The target was the bacterial small ribosomal subunit protein uS5.

Target sequence: MARINLNVLGELKEQVVHINRVAKVVKGGKRFGFTALVTVGDGNGHVGIGKGKAREVSEAIRKATESAKKSIQKFPIVDGKIPYQVTGRFGASKVLLRPAGSGTGVIAGNVVRSVLEACGVKDILTKSLGSNNPHNLVKATLDGLSQLRQPAEIRAERFKDKTEAAKTKGEAAPPPRPEPGTDPGPGSGPADSAQTEAAAQ

Starting binder sequence: GKSLKEKAKEMFKKLKKSKDKYDREQVEIIEESFNEYVDDKKNKKEVLLLLKLLGNFEGAESEDYKEMYEAAKEKYQ

Co-folded model of the target and the binder:
Amino acid sequence: MARINLNVLGELKEQVVHINRVAKVVKGGKRFGFTALVTVGDGNGHVGIGKGKAREVSEAIRKATESAKKSIQKFPIVDGKIPYQVTGRFGASKVLLRPAGSGTGVIAGNVVRSVLEACGVKDILTKSLGSNNPHNLVKATLDGLSQLRQPAEIRAERFKDKTEAAKTKGEAAPPPRPEPGTDPGPGSGPADSAQTEAAAQ
Amino acid sequence: GKSLKEKAKEMFKKLKKSKDKYDREQVEIIEESFNEYVDDKKNKKEVLLLLKLLGNFEGAESEDYKEMYEAAKEKYQ
């Protein structure tokens, strides 16, 4: 994974995805702290996530933000859209990411939305297919985004590969439910009736 | 009108009606933390951050949320 030089990115937007309290009941009272989960992104294909822990929520968020900046990755978001459907996974979390047309908006729960909006996605349909645990869900979303490739590069390579495979497997291409249809009677097919066994049928 | 605590109490009650389990749990954590911080001006930063987090939840784009957040900014200025 190539490291991103933060100095070349535009303004980074930060969003707190989740906070949690960490407390232990002990004799004489409780001890408290917070964990924070933060996304940062430039709205132009770059997004990172980070976690932080501290006694106060503001410090947990600051630590999480610093961590998120170190994890920024670039994804091929073009005009606010993803190029094709993917499913991201992490732990028991699973997220379907499906392209959508302009005007759809980001159809996602709060956690998945925070990642996608930070990344600059404007139109997308998503569905959580597994655990909604926030920590795993953000990672599952990033896993889905990591499967994306630049559209022009992917189309050019798939077209070439598909064309060559189709030529070498032309008759092996899966026939759509080949019809039982009537085989034209054996040997009574086209004008080539001179072939012996066809006439026997 | 209403004090910051009263405005916040109404907002927490509203947001805890979310149908999303994780959203409800998050609002409860924010409420508990807010109540621990709110009475001490030294906690201005923490209170404002906690109330800002509420803006991420469905239903938080209302005028009630905006009035609550402005009341918090005024109280701790």

All structures and binding effects described here came from computation rather than measurement.

Leu49Ser, in helix 3 of the binder, was predicted to tighten its hold on the target relative to the starting design. Both side chains lay against target Ser58, so the local contacts offered little explanation. Further along the helix, binder Asn56 gained packing and a hydrogen bond with target Gln15, which may have contributed. This mutant became the parent, the best design so far and the basis for further replacements.

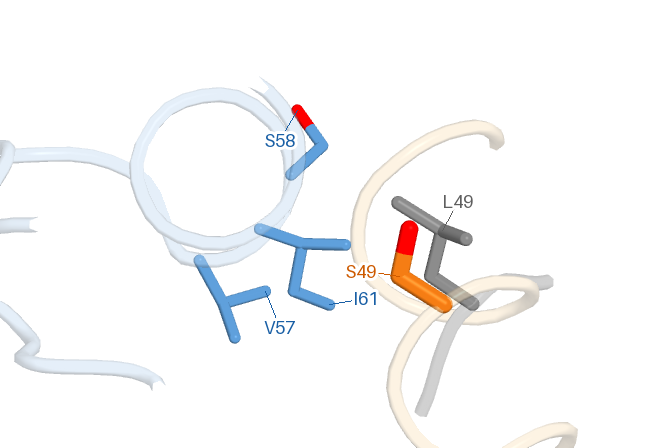
Leu49Ser is shown beside target Val57, Ser58 and Ile61, with the old side chain gray, the new one orange and target residues blue. These views use one predicted model apiece and draw its polar contacts as dashes; the text goes by what most predictions agree on, which may be fewer bonds.

For Tyr37Val, in helix 2, the prediction was much worse binding than the parent's. The tyrosine had rested against target Phe34 and hydrogen-bonded to target Glu56, whereas valine made no lasting contact, and binder Ile29, Lys45 and Asn56 each lost some packing. A short side chain with neither ring nor hydroxyl probably could not bridge the gap. Tyr37 was retained.

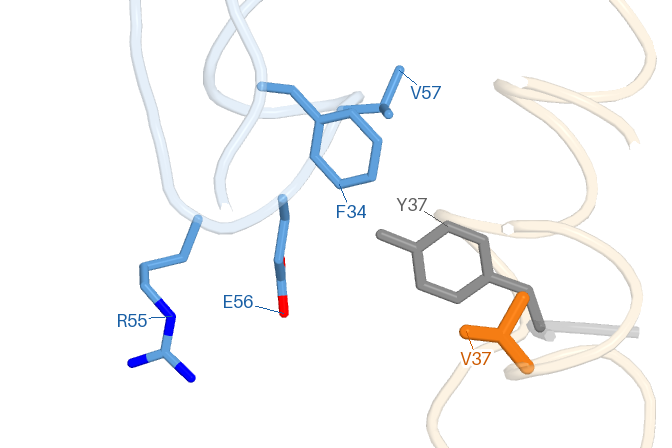
Tyr37Val is shown with target Phe34, Arg55, Glu56 and Val57.

Compared with the parent, Phe57Leu/Lys73Leu was predicted to bind far worse, and the mutant could not be placed reliably on the target. Binder Phe57, in a loop, had only grazed target Asn110, and Lys73, in helix 4, had made no persistent contact. Such sparse contacts did not explain the loss, and neither replacement was kept.

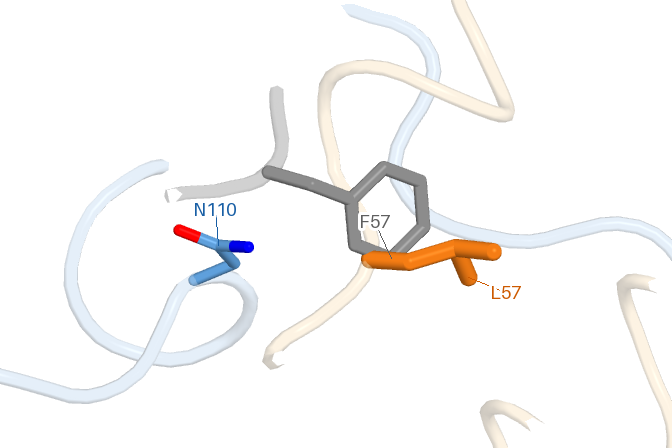
Phe57Leu is shown near target Asn110.

Lys45Arg, in helix 3, left the modelled hold about as it was. Arginine preserved the positive charge and lay against target Ser58 as lysine had, without finding an acidic partner. Binder Ile29 gained contact with target Asn20, while binder Asn56 lost its packing with target Gln15. The parent was unchanged.

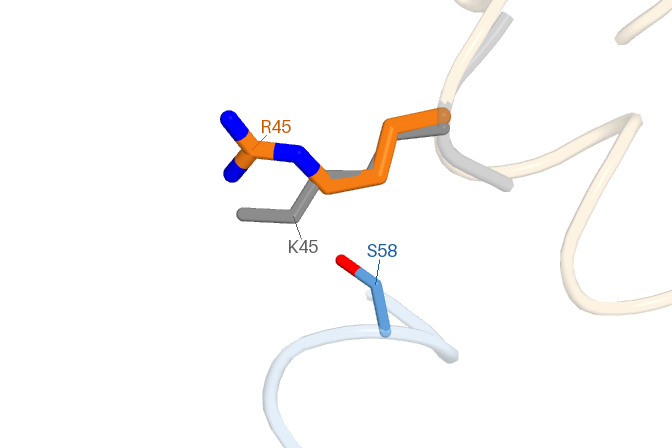
Lys45Arg is shown beside target Ser58.

In short, Ser33Ala/Tyr37Leu/Glu58Ala was expected to bind worse. In helix 2, Ser33 and Tyr37 had both touched target Phe34 and had hydrogen-bonded to target Arg21 and Glu56, respectively. In a shifted pose, their nonpolar successors met target Val57, with Leu37 also reaching target Ser58. Binder loop position 58 made no stable contact either way. New packing elsewhere apparently did not offset the lost hydrogen bonds and the separation of binder Tyr22 from target Asn132, Asn133 and Pro134. The mutant was discarded, with no single replacement identifiable as the cause.

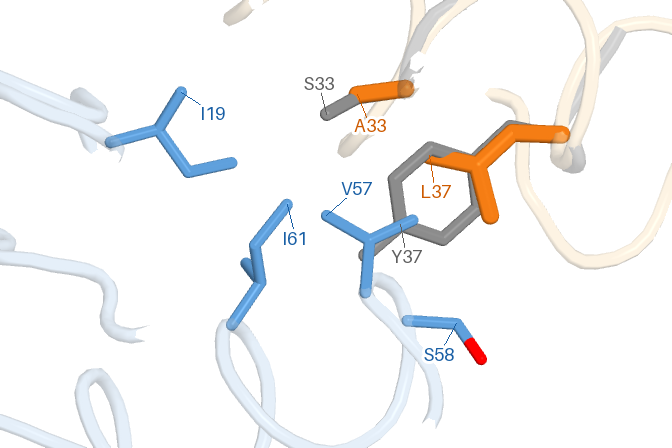
Tyr37Leu and Ser33Ala are shown with target Ile19, Val57, Ser58 and Ile61, the old binder overlaid on the new pose.

Gln26Tyr, in helix 2, bound worse than the parent in the prediction. Glutamine had hydrogen-bonded to His18 and the backbone of Ile19, on a target strand. Tyrosine touched both residues and also Val17, but formed neither bond, and binder Asn56 lost its hydrogen bond to target Gln15. A polar amide probably suited this strand better than additional bulk, and Gln26 stayed.

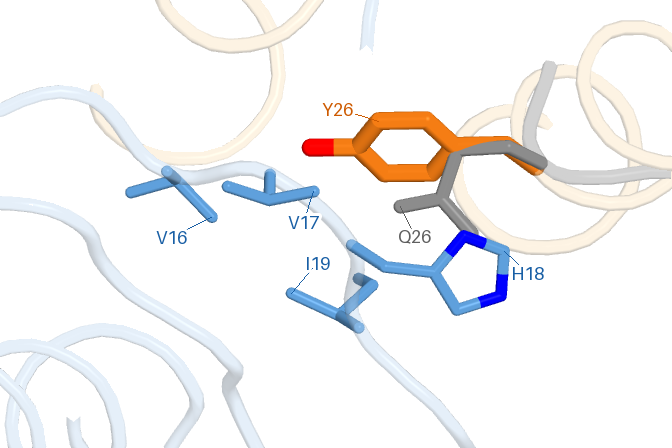
Gln26Tyr is shown against target Val16, Val17, His18 and Ile19.

Gln26Met/Leu53Val/Asn56Gln loosened the predicted hold. Methionine, like tyrosine, covered target Val17 to Ile19 without the two hydrogen bonds. In helix 3, the smaller Val53 kept target Val16 but no longer reached Ile19, while Gln56 preserved a bond to the target's Val16 backbone but not the one to Gln15. Binder Glu36 also lost its salt bridge to target Arg21. Any of these losses could have mattered, and the parent stood.

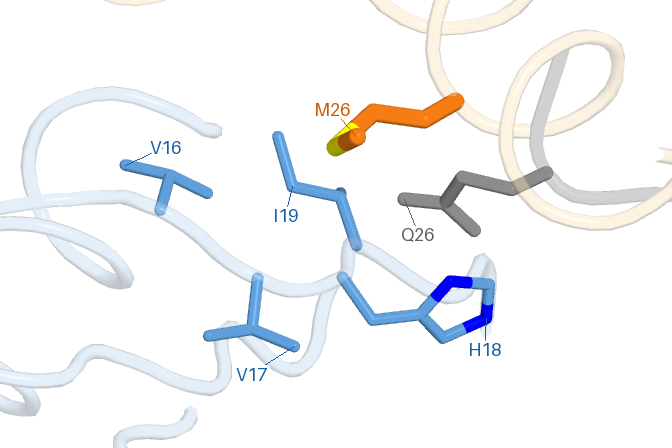
Gln26Met is shown against target Val16, Val17, His18 and Ile19.

The forecast for Tyr22Trp/Leu53Phe was better binding. Tryptophan, in helix 2, covered target Asn132 to Pro134 as tyrosine had. Phe53 extended the leucine's contacts with target Val16 and Ile19 to include Val17 and His18, suggesting that a broad ring suited this largely nonpolar stretch. Binder Tyr37 gained packing and a hydrogen bond at target Val57, although binder Asn56 lost its bond to target Gln15. The two replacements, whose effects were not separated, joined Ser49 in the new parent.

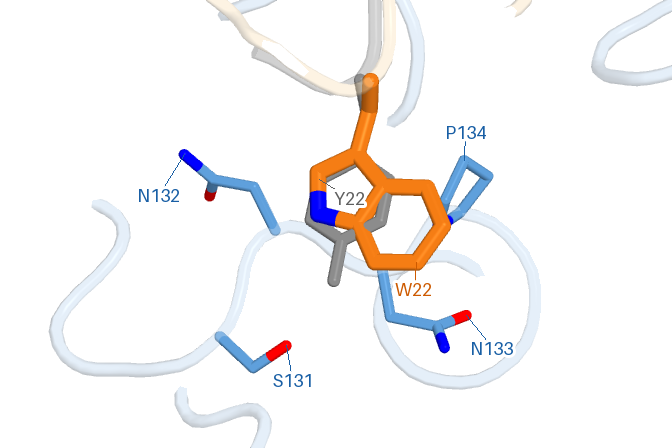
Tyr22Trp is shown with target Ser131, Asn132, Asn133 and Pro134.

Against this parent, Trp22Asp/Lys52Arg/Phe53Leu was computed to bind far worse, with no dependable pose. It removed the rings that had covered target Asn132 to Pro134 and Val16 to Ile19, while Lys52, in helix 3, had had no regular target partner. Lost aromatic packing was a plausible but unproven cause, and the mutant was dropped.

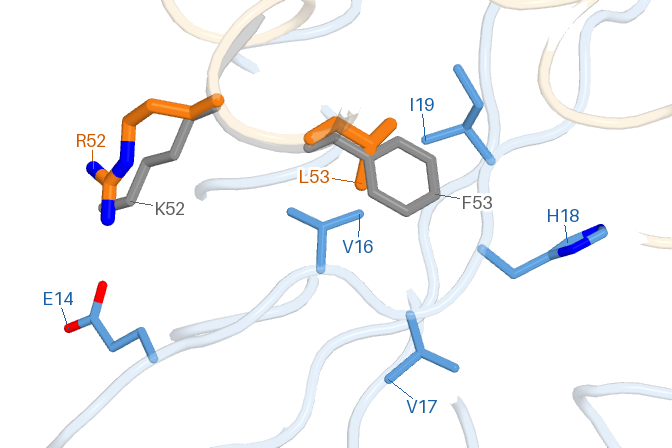
Phe53Leu and Lys52Arg are shown with target Glu14 and Val16 to Ile19, the mutant overlaid on the earlier pose.

Glu46Arg/Phe53Leu left the predicted hold much looser, again without a credible pose. Glu46, in helix 3, had hydrogen-bonded to target Ser58 and to the backbone of target Val57 and Ser58, despite the like charge of target Glu56 nearby. Arginine would remove that repulsion but could not accept those bonds. Phe53Leu was shared with the previous mutant, yet leucine had served in earlier parents, so the cause remained uncertain. Neither replacement was adopted.

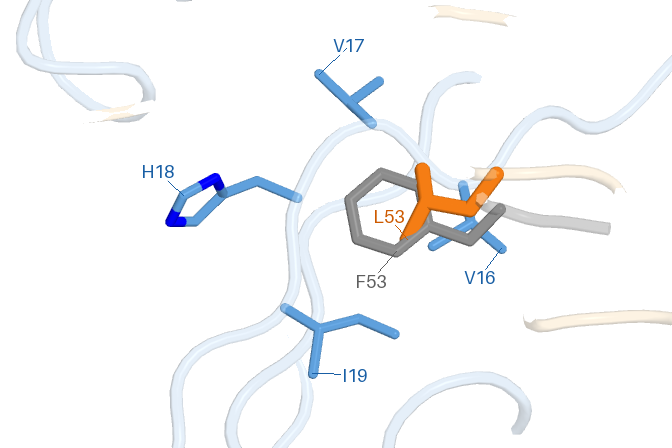
Phe53Leu is shown against target Val16, Val17, His18 and Ile19.

For Ser33Ala alone, the expectation was much worse binding. Serine and alanine both touched target Phe34, and no other contact changed, so the contacts did not account for the result. Ser33 was kept.

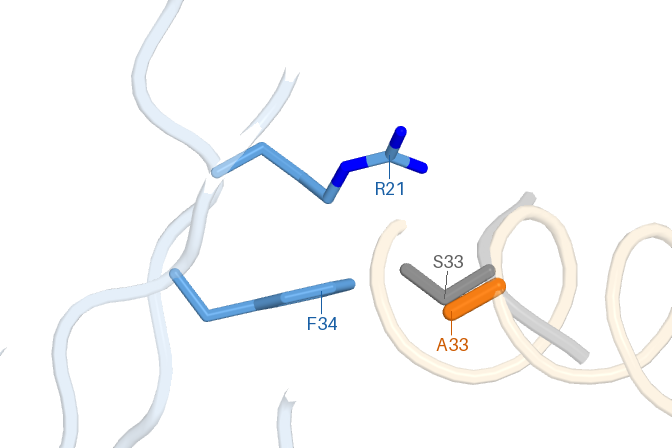
Ser33Ala is shown beside target Arg21 and Phe34.

Relative to the parent, Trp22Asp/Lys45Arg/Ser49Met was predicted to bind far better. The pose shifted, and Asp22 gave up the tryptophan's contacts with target Asn132 to Pro134. Arg45 left target Ser58 to form a salt bridge with target Glu14. Where Ser49 had merely brushed target Ser58 and Ile61, methionine settled against Glu14, Val16 and Ile61, its long, flexible side chain plausibly filling the space between the target's strand and helix. Binder Asn43 gained a hydrogen bond to target Ser58, binder Ser33 moved from target Phe34 to Val57, and binder Glu36 lost its salt bridge to target Arg21. Since Lys45Arg alone had been neutral and Trp22Asp had appeared in a much poorer mutant, their effects probably depended on context. All three passed into the new parent.

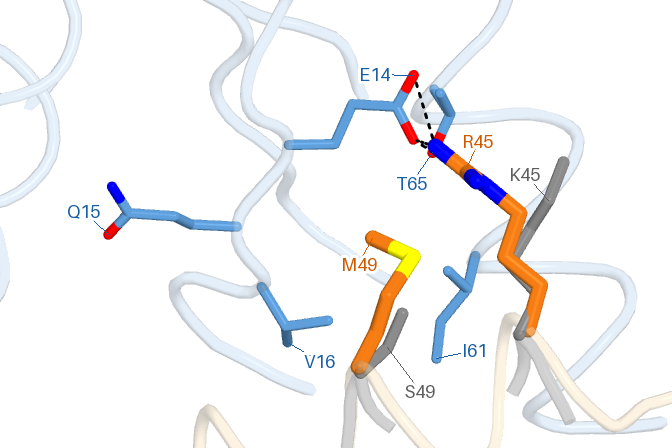
Ser49Met and Lys45Arg are shown with target Glu14, Gln15, Val16, Ile61 and Thr65, the old binder overlaid on the new pose.

Tyr37Asn/Asn43Tyr/Phe53Trp weakened the modelled hold. Asn37 lost the tyrosine's contact with target Glu56 and scarcely reached target Ser58. In the binder loop, Tyr43 exchanged hydrogen bonds to target Ser58 and Arg62 for one to target Glu59. Trp53 spread beyond target Val16 and Val17 to His18 and Ile19, but wider coverage apparently did not suffice in this combination. The parent was retained.

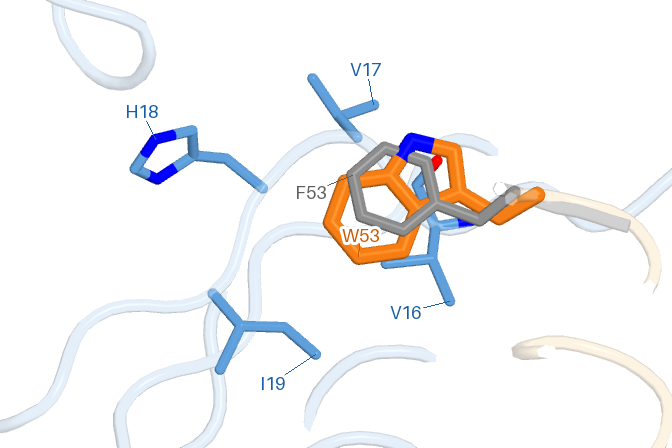
Phe53Trp is shown against target Val16, Val17, His18 and Ile19.

The outlook for Tyr37Met/Arg45Asp/Met49Phe was far worse binding, and no trustworthy pose emerged. Aspartate put a negative charge where arginine had paired with target Glu14, a likely source of repulsion. The rigid Phe49 may have fitted poorly between target Val16 and Ile61, and Met37 removed the ring that had leaned on target Glu56. These effects could not be disentangled, and all three replacements were rejected.

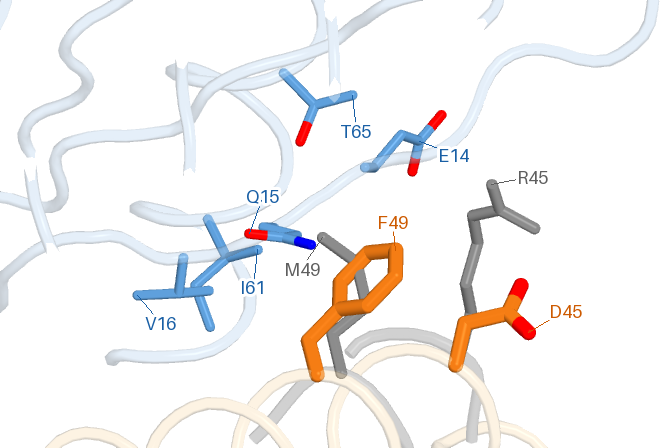
Met49Phe and Arg45Asp are shown with target Glu14, Gln15, Val16, Ile61 and Thr65.

Asn35Phe/Asn56Arg was computed to bind worse than the parent. Position 35, in helix 2, made no sustained contact with either side chain. Binder Asn56 had formed a backbone hydrogen bond with target Asn110, which Arg56 only skimmed. That loss, and the separation of binder Ser33 from target Val57, may have outweighed new packing by binder Ile30, Tyr37 and Met49. The mutant was set aside.

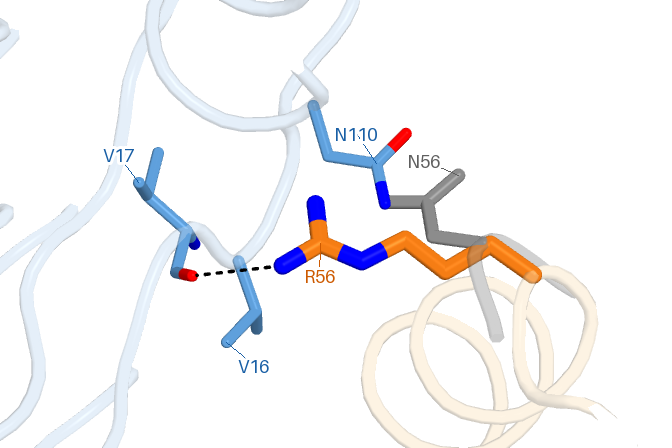
Asn56Arg is shown with target Val16, Val17 and Asn110.

Ser33Ala, made in the current parent, left the predicted hold essentially unchanged. Both side chains lay against target Val57. Binder Gln26 regained packing with target Ile19, while binder Lys42 approached the like charge of target Arg62. The contrast with its earlier, large penalty suggested that this replacement's effect depended on the pose. The parent was kept.

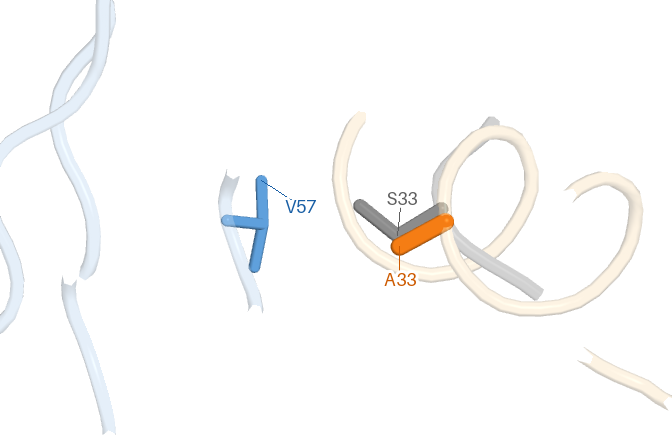
Ser33Ala is shown beside target Val57.

The best design overall therefore carried Tyr22Asp/Lys45Arg/Leu49Met/Leu53Phe relative to the start. It was predicted to bind far better than the starting design, through a confidently modelled interface.

Final binder sequence: GKSLKEKAKEMFKKLKKSKDKDDREQVEIIEESFNEYVDDKKNKREVLMLLKFLGNFEGAESEDYKEMYEAAKEKYQ

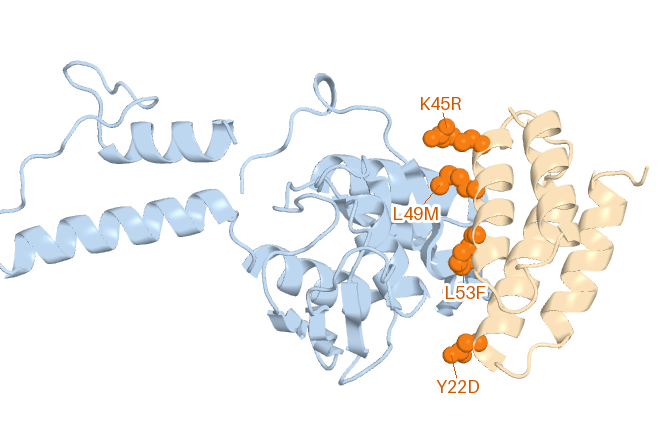
The final complex is shown with the target pale blue, the binder pale orange and the side chains that differ from the start as orange spheres.

Taken together, the predictions favored a nonpolar core on binder helix 3: a flexible methionine at 49 between target Val16 and Ile61, leucine at 50 against target Val57 and Ile61, and phenylalanine at 53 over target Val16 and Val17. Complementary charges bordered it, with binder Arg45 facing target Glu14 and binder Glu46 facing target Arg62. Small amides supplied hydrogen bonds at either end, binder Asn43 to target Ser58 and Arg62, and binder Asn56 through a backbone bond with target Asn110. On helix 2, the favored residues were Gln26, bonded to the target's Ile19 backbone, and Tyr37, beside target Glu56. They were accompanied by binder Ile29 against target Ile19 and Phe34, binder Glu32 paired with target Arg21, and a small residue at 33. A ring at 22 was unnecessary in the final pose.

The predictions argued most directly against exchanging the amide at 26 for a bulky, less polar group or shortening Tyr37. Charge reversal at 45 or 46, a return to leucine at 53, and larger residues at 43 or 56 were also disfavored, although only in combination with other replacements.